Scientist: The target is a DUF59-containing protein from Aquificota: MGKLISEVEILKLLKEVYDPEIPLDIVNLGLVRRIIIDDGKIEIVLTLTTPNCPLEDLITRSIINKLSKRLDGMTEVSIRFDFSKPWNTKMISEEGKEKLRSLGWKV

The starting nanobody, numbered sequentially along its chain, is: EVQLVESGGGVVQPGGSLRLSCAASGFTLSDATPYWYRQAAGIERELIASITIIGIINYVKSVKGRFTISRDNSENTMYLQMNSLRAEDTGLYYCATERVNGRNNDRTFHWGQGTLVTVSS

This is the structural model for those sequences.
Amino acid sequence: MGKLISEVEILKLLKEVYDPEIPLDIVNLGLVRRIIIDDGKIEIVLTLTTPNCPLEDLITRSIINKLSKRLDGMTEVSIRFDFSKPWNTKMISEEGKEKLRSLGWKV
Amino acid sequence: EVQLVESGGGVVQPGGSLRLSCAASGFTLSDATPYWYRQAAGIERELIASITIIGIINYVKSVKGRFTISRDNSENTMYLQMNSLRAEDTGLYYCATERVNGRNNDRTFHWGQGTLVTVSS
Repeated sequence: MGKLISEVEILKLLKEVYDPEIPLDIVNLGLVRRIIIDDGKIEIVLTLTTPNCPLEDLITRSIINKLSKRLDGMTEVSIRFDFSKPWNTKMISEEGKEKLRSLGWKV
Repeated sequence: EVQLVESGGGVVQPGGSLRLSCAASGFTLSDATPYWYRQAAGIERELIASITIIGIINYVKSVKGRFTISRDNSENTMYLQMNSLRAEDTGLYYCATERVNGRNNDRTFHWGQGTLVTVSS
């Protein structure tokens, strides 16, 4: 029960991964910088709203838990956090802004 | 190149025991966090055991008390001792490792190809 995974499928799984401080998934929050898929190897480059080592661990474990359930033939997943370009609220998707506004956030 | 090769699977009767091995190459196992996963037919792959960096061992409830994860760093090999096996334990068993690159803090996970365990009367 396996198939080659696409970037779209990975993004769908990442929408199930939430920021523990902001009630929004990491895709709509604008934390996913890049996804690279090459011959059974996946690299995911992420950021955070604020650099935070314990939060990197939590998000990484959540991602690996989701991916490990859906990826046959996969041999390697690399997850890297890149803070060279600071996050800001303009990176939140329109869907994400609507969800946060429904919860009373000013975005 | 990093490789994880599982062995020790086979056919066993209920109540029996098996010892799975996972030989690591291309890296030093003591620098990694070892994991075991399993996948039964028609079910998603599940994490069943791990050893944290500081040596804390975790199991899911369904295997706790029956399975033991361990490693032998001198052999660069990790193990899963499976006792009191049940029909529900049938499936593919995968070893996995997580490594953190100290220079750039990348987190890399590798999985093996799996070894089949069949528990049947």

Colleague: Every structure and every effect on binding here comes from computational prediction, not measurement.

Scientist: The first design puts serine in place of Thr108, a CDR3 residue that rests against target Glu76 and hydrogen-bonds to Ser78. Does the binder become less sticky?

Colleague: Yes, it is predicted to be less sticky, and no reliable pose emerges. Serine keeps the hydroxyl, so threonine's branched shape may be what matters, perhaps by holding the chain extended.

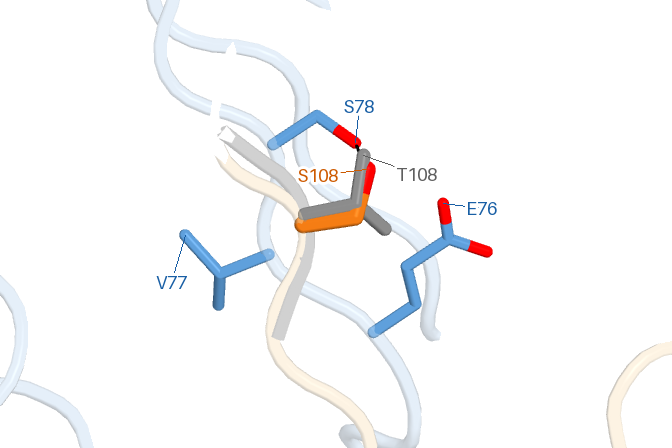
Serine in place of Thr108 near target Glu76, Val77 and Ser78, with the old side chain gray, the new one orange and target residues blue. In every panel, a dashed line is a polar contact in that particular model; some don't hold up in repeat predictions, and the text doesn't count them.

Scientist: Gly102 in CDR3 makes no steady target contact. Is the binder improved by arginine in its place?

Colleague: It appears so in the prediction, and this becomes the running best. Arg102 finds no steady partner either, and binder Arg45 loses its salt bridge to target Asp72, so the contacts don't explain the gain.

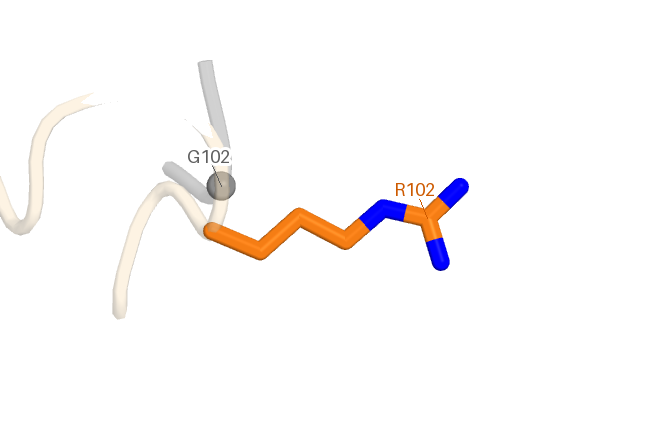
Arginine in place of Gly102, with no target residue near enough to draw.

Scientist: Binder Phe109 lies against target Thr60 and Ile64 and shares a backbone hydrogen bond with Val77. Does threonine in its place favor binding or disfavor it?

Colleague: It strongly disfavors predicted binding, and the binder can't be placed with confidence. Threonine is probably too small and polar to cover that helix surface.

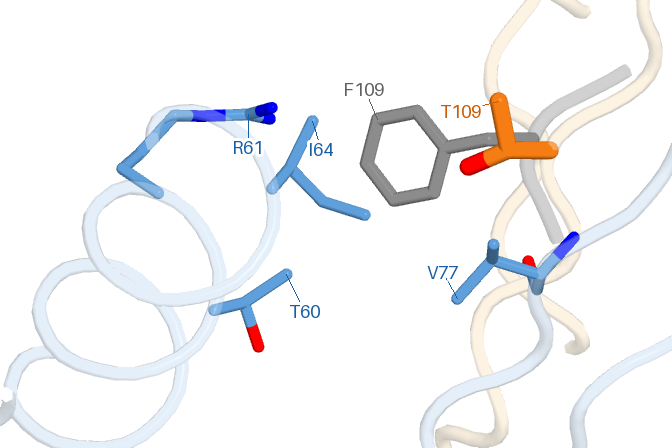
Threonine in place of Phe109, laid onto the earlier pose beside target Thr60, Arg61, Ile64 and Val77.

Scientist: Binder Arg107 forms salt bridges with target Glu56 and Asp57, touches Thr60 and pairs backbones with Ile79. Would lysine in its place hurt binding?

Colleague: No real effect is predicted, so arginine stays. Lysine keeps everything but the Glu56 bridge, suggesting that either long, positive side chain serves.

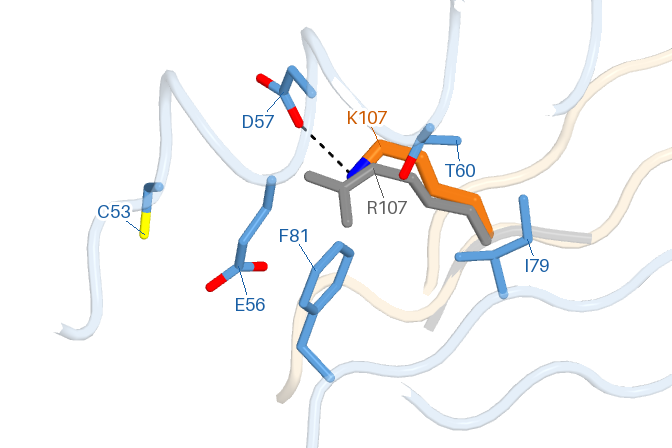
Lysine in place of Arg107, near target Glu56, Asp57, Thr60 and Ile79.

Scientist: Take valine in place of Phe109, the ring against target Thr60 and Ile64. Tell me whether it gains or loses affinity.

Colleague: It loses predicted affinity. Valine retains the Ile64 contact and the Val77 backbone bond but misses Thr60. Alongside threonine's result, this suggests that both greasiness and size count.

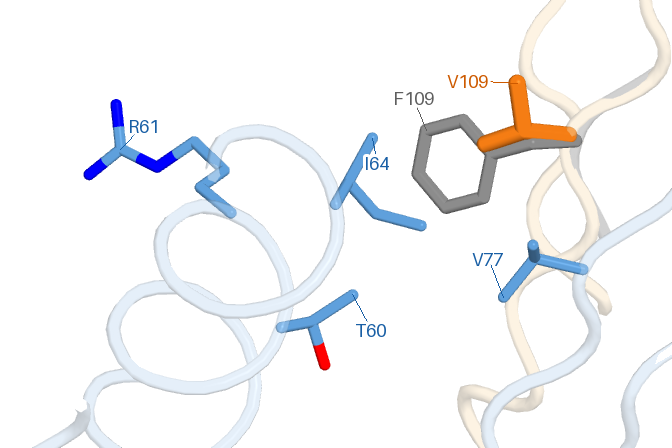
Valine in place of Phe109, near target Thr60, Arg61, Ile64 and Val77.

Scientist: In the running best, Asn105 only grazes target Glu56 and Ile79. Does arginine in its place do anything to binding at all?

Colleague: Yes, it strengthens predicted binding and is carried forward. Arg105 touches target Cys53 and forms salt bridges with Glu56 and Asp57. Its reach and charge probably suit this acidic patch.

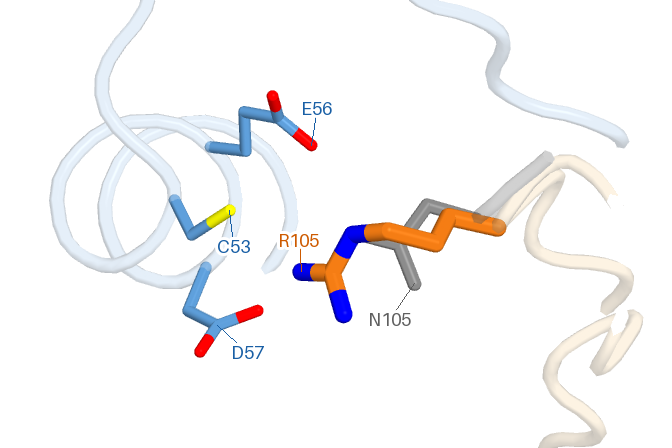
Arginine in place of Asn105, near target Cys53, Glu56 and Asp57.

Scientist: Binder Asp106 leans on target Arg80. With glutamate in its place, does the binder become less sticky?

Colleague: No, it is predicted to be stickier, and becomes the running best. Glu106 still touches Arg80 and adds a hydrogen bond to target Ser78, despite nearing the like-charged Glu43. Binder Arg105 gives up Asp57 but gains a backbone bond to target Phe81 and packing against Phe81 and Phe83. The extra reach and this rearrangement may both contribute.

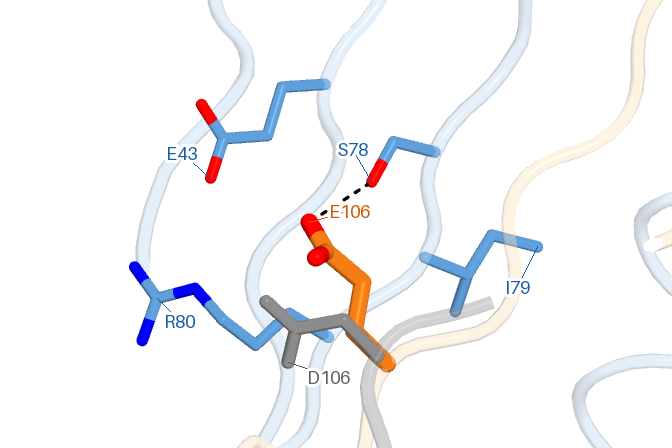
Glutamate in place of Asp106, near target Glu43, Ser78, Ile79 and Arg80.

Scientist: Glu98 in CDR3 forms a salt bridge with target Arg61. Is the binder improved by tryptophan in its place?

Colleague: It appears not; predicted binding worsens greatly. Tryptophan reaches target Thr60 and Ile64 but forfeits the bridge. Although some contacts form elsewhere, binder Glu44 loses its bridge to target Lys69, and binder Arg105 lets go of Phe81. The bulk probably unsettles the interface while removing a useful charge pair.

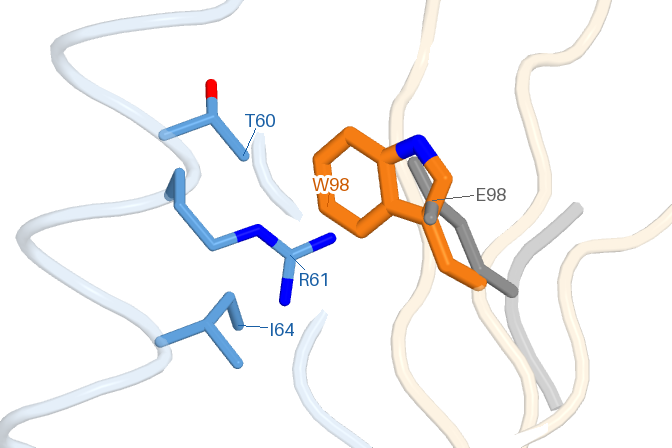
Tryptophan in place of Glu98, near target Thr60, Arg61 and Ile64.

Scientist: Does glutamate in place of Thr108, which sits against target Glu76, favor binding or disfavor it?

Colleague: It heavily disfavors computed binding. Two negative charges now sit together and probably repel. Binder Glu44 also loses its bridge to target Lys69, and new bridges from binder Arg102 and Arg107 apparently can't compensate.

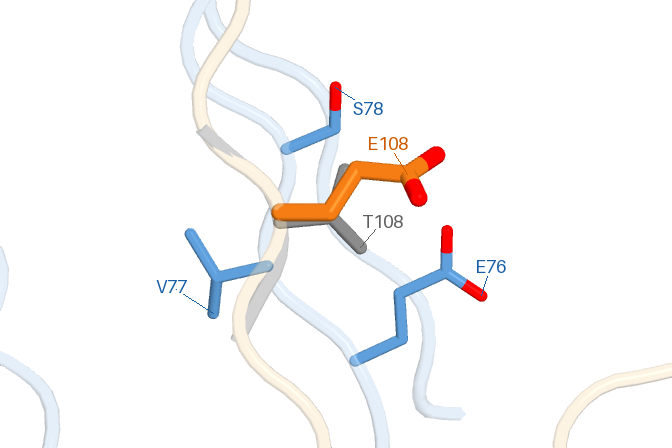
Glutamate in place of Thr108, near target Glu76, Val77 and Ser78.

Scientist: Binder Arg105 now bridges to target Glu56, bonds to Phe81's backbone and lies against Phe81 and Phe83. Would methionine in its place hurt?

Colleague: Yes, it's predicted to hurt. Methionine loses those contacts and merely brushes target Ile79, while binder Glu106 loses its hydrogen bond to Ser78. Length without charge seems insufficient.

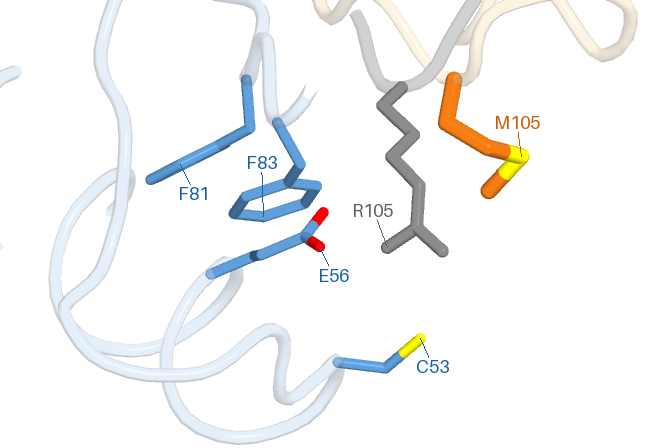
Methionine in place of Arg105, near target Cys53, Glu56, Phe81 and Phe83.

Scientist: Binder Arg102 has no steady target partner. Tell me whether lysine in its place gains or loses affinity.

Colleague: Neither; predicted affinity is about unchanged, and arginine stays. Lysine also lacks a steady partner, and binder Arg105 stops packing against target Phe81. Positive charge may be useful here, but the contacts don't show how.

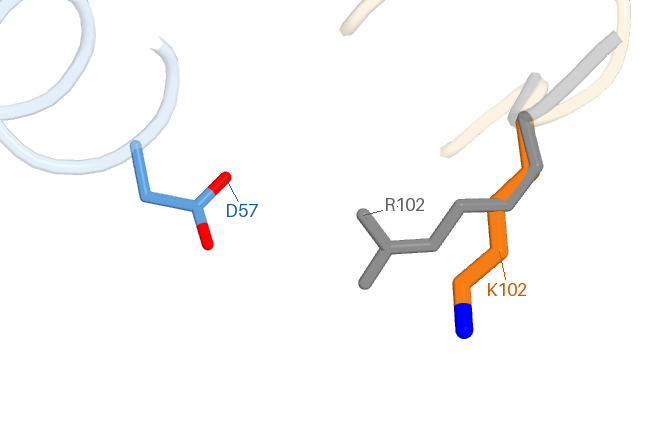
Lysine in place of Arg102, shown with target Asp57.

Scientist: Tyr35 in CDR1 hydrogen-bonds to target Arg61. Does phenylalanine in its place do anything to binding?

Colleague: Not really, it's predicted to be neutral, so tyrosine stays. Without the hydroxyl, the ring only skims Arg61, suggesting that the hydrogen bond contributes little.

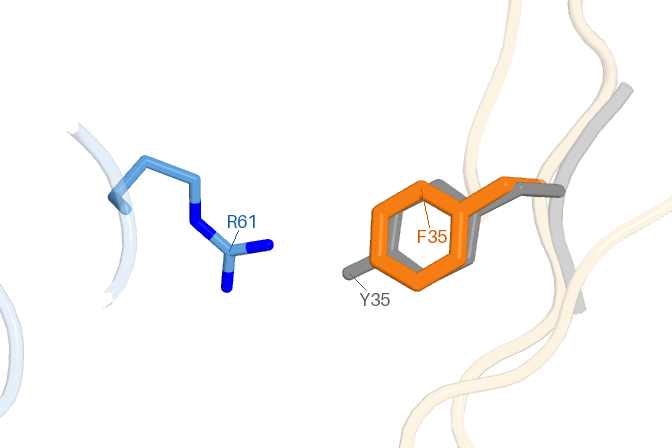
Phenylalanine in place of Tyr35, beside target Arg61.

Scientist: With isoleucine in place of Arg105, the partner of target Glu56, Phe81 and Phe83, does the binder become less sticky?

Colleague: Yes, far less sticky in the prediction. Isoleucine preserves the backbone bond and touches both phenylalanines, but cannot form the Glu56 salt bridge. That points to charge as a major part of arginine's value.

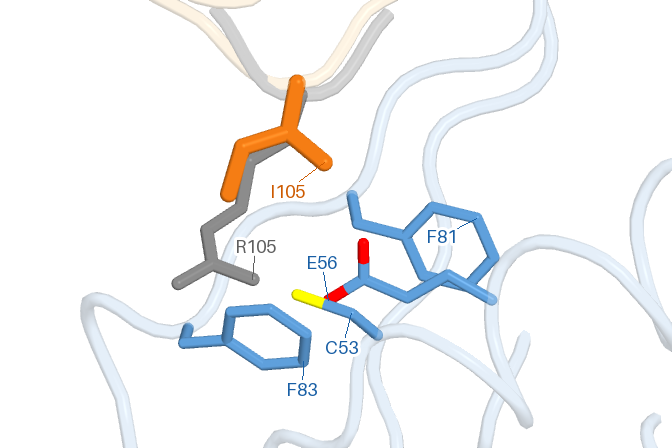
Isoleucine in place of Arg105, near target Cys53, Glu56, Phe81 and Phe83.

Scientist: Starting from those same contacts, is the binder improved by tryptophan in place of Arg105?

Colleague: It appears not; modelled binding worsens sharply. Tryptophan manages only a glancing contact with target Ile79, and binder Glu106 loses its hydrogen bond to Ser78. The rigid, uncharged ring probably can't reproduce arginine's fit or charge pairing.

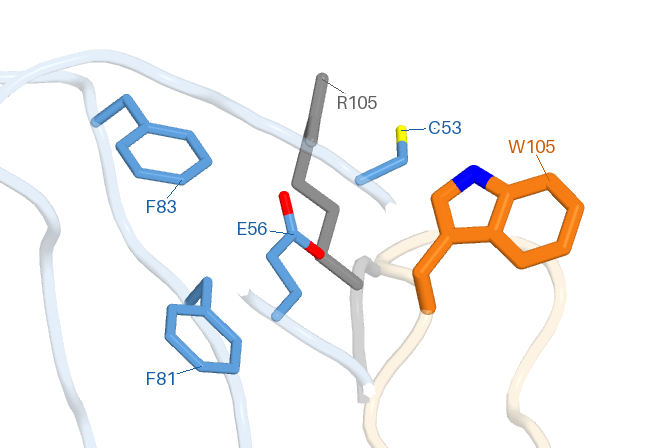
Tryptophan in place of Arg105, near target Cys53, Glu56, Phe81 and Phe83.

Scientist: Binder Arg107 now bridges to target Asp57, touches Thr60 and pairs backbones with Ile79, close to the like-charged Arg61. Does glycine in its place favor binding or disfavor it?

Colleague: It severely disfavors predicted binding, leaving no trustworthy pose. Unlike lysine, glycine offers neither charge nor side-chain packing, and its flexibility may loosen the backbone pairing.

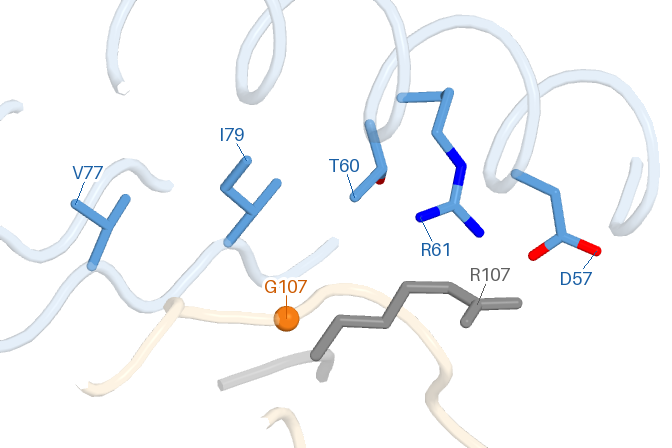
Glycine in place of Arg107, laid onto the earlier pose beside target Asp57, Thr60, Arg61 and Ile79.

Scientist: Would glutamine in place of Tyr35, with its hydrogen bond to target Arg61, hurt how the binder sticks?

Colleague: No real effect is expected, and tyrosine stays. Glutamine makes no steady target contact, while binder Glu106 and Thr108 settle against target Ser78. Neither ring nor hydroxyl seems essential here.

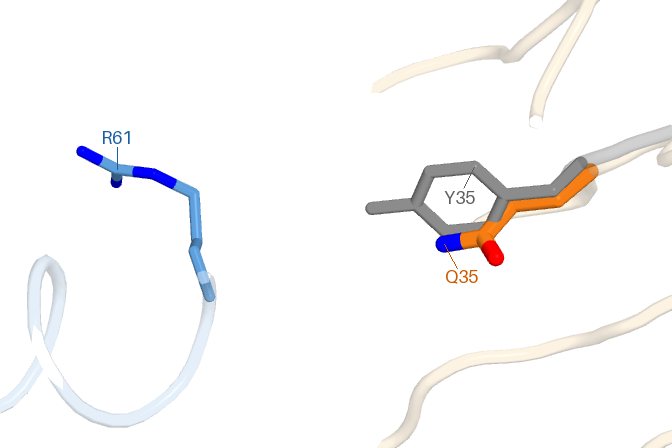
Glutamine in place of Tyr35, shown with target Arg61.

Scientist: Which design is best overall?

Colleague: The one with arginine in place of Gly102, arginine in place of Asn105 and glutamate in place of Asp106. It is predicted to bind far better than the start, with a confidently modelled interface: EVQLVESGGGVVQPGGSLRLSCAASGFTLSDATPYWYRQAAGIERELIASITIIGIINYVKSVKGRFTISRDNSENTMYLQMNSLRAEDTGLYYCATERVNRRNRERTFHWGQGTLVTVSS

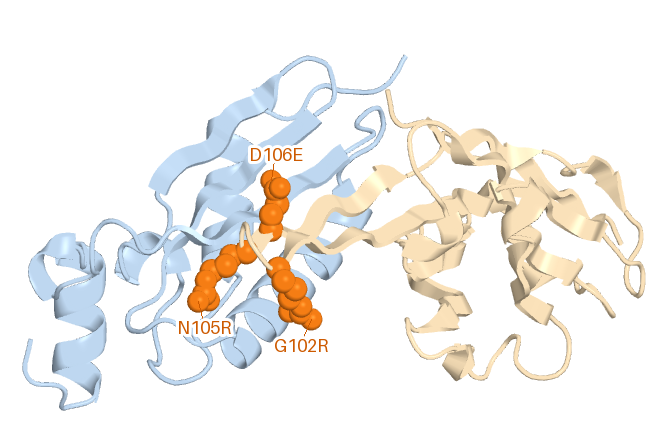
The final complex, with the target pale blue, the binder pale orange and the substituted side chains as orange spheres.

Scientist: What does this target want from a binder?

Colleague: The predictions favor an extended CDR3 running along a target strand, with binder residues 105, 107, 109 and framework Trp111 making backbone bonds to target Phe81, Ile79, Val77 and Thr75.

For side chains, they favor arginine at 105 and arginine or lysine at 107, facing target Glu56 and Asp57, and a large hydrophobic residue at 109 against Thr60 and Ile64. They also prefer glutamate at 106 reaching target Ser78, threonine at 108, and glutamate at 98 opposite target Arg61. Binder position 102 does well with arginine or lysine for unclear reasons, and 35 tolerates both substitutions tried.

They argue against uncharged residues at 105, glycine at 107, serine or a negative charge at 108, smaller side chains at 109 and tryptophan at 98.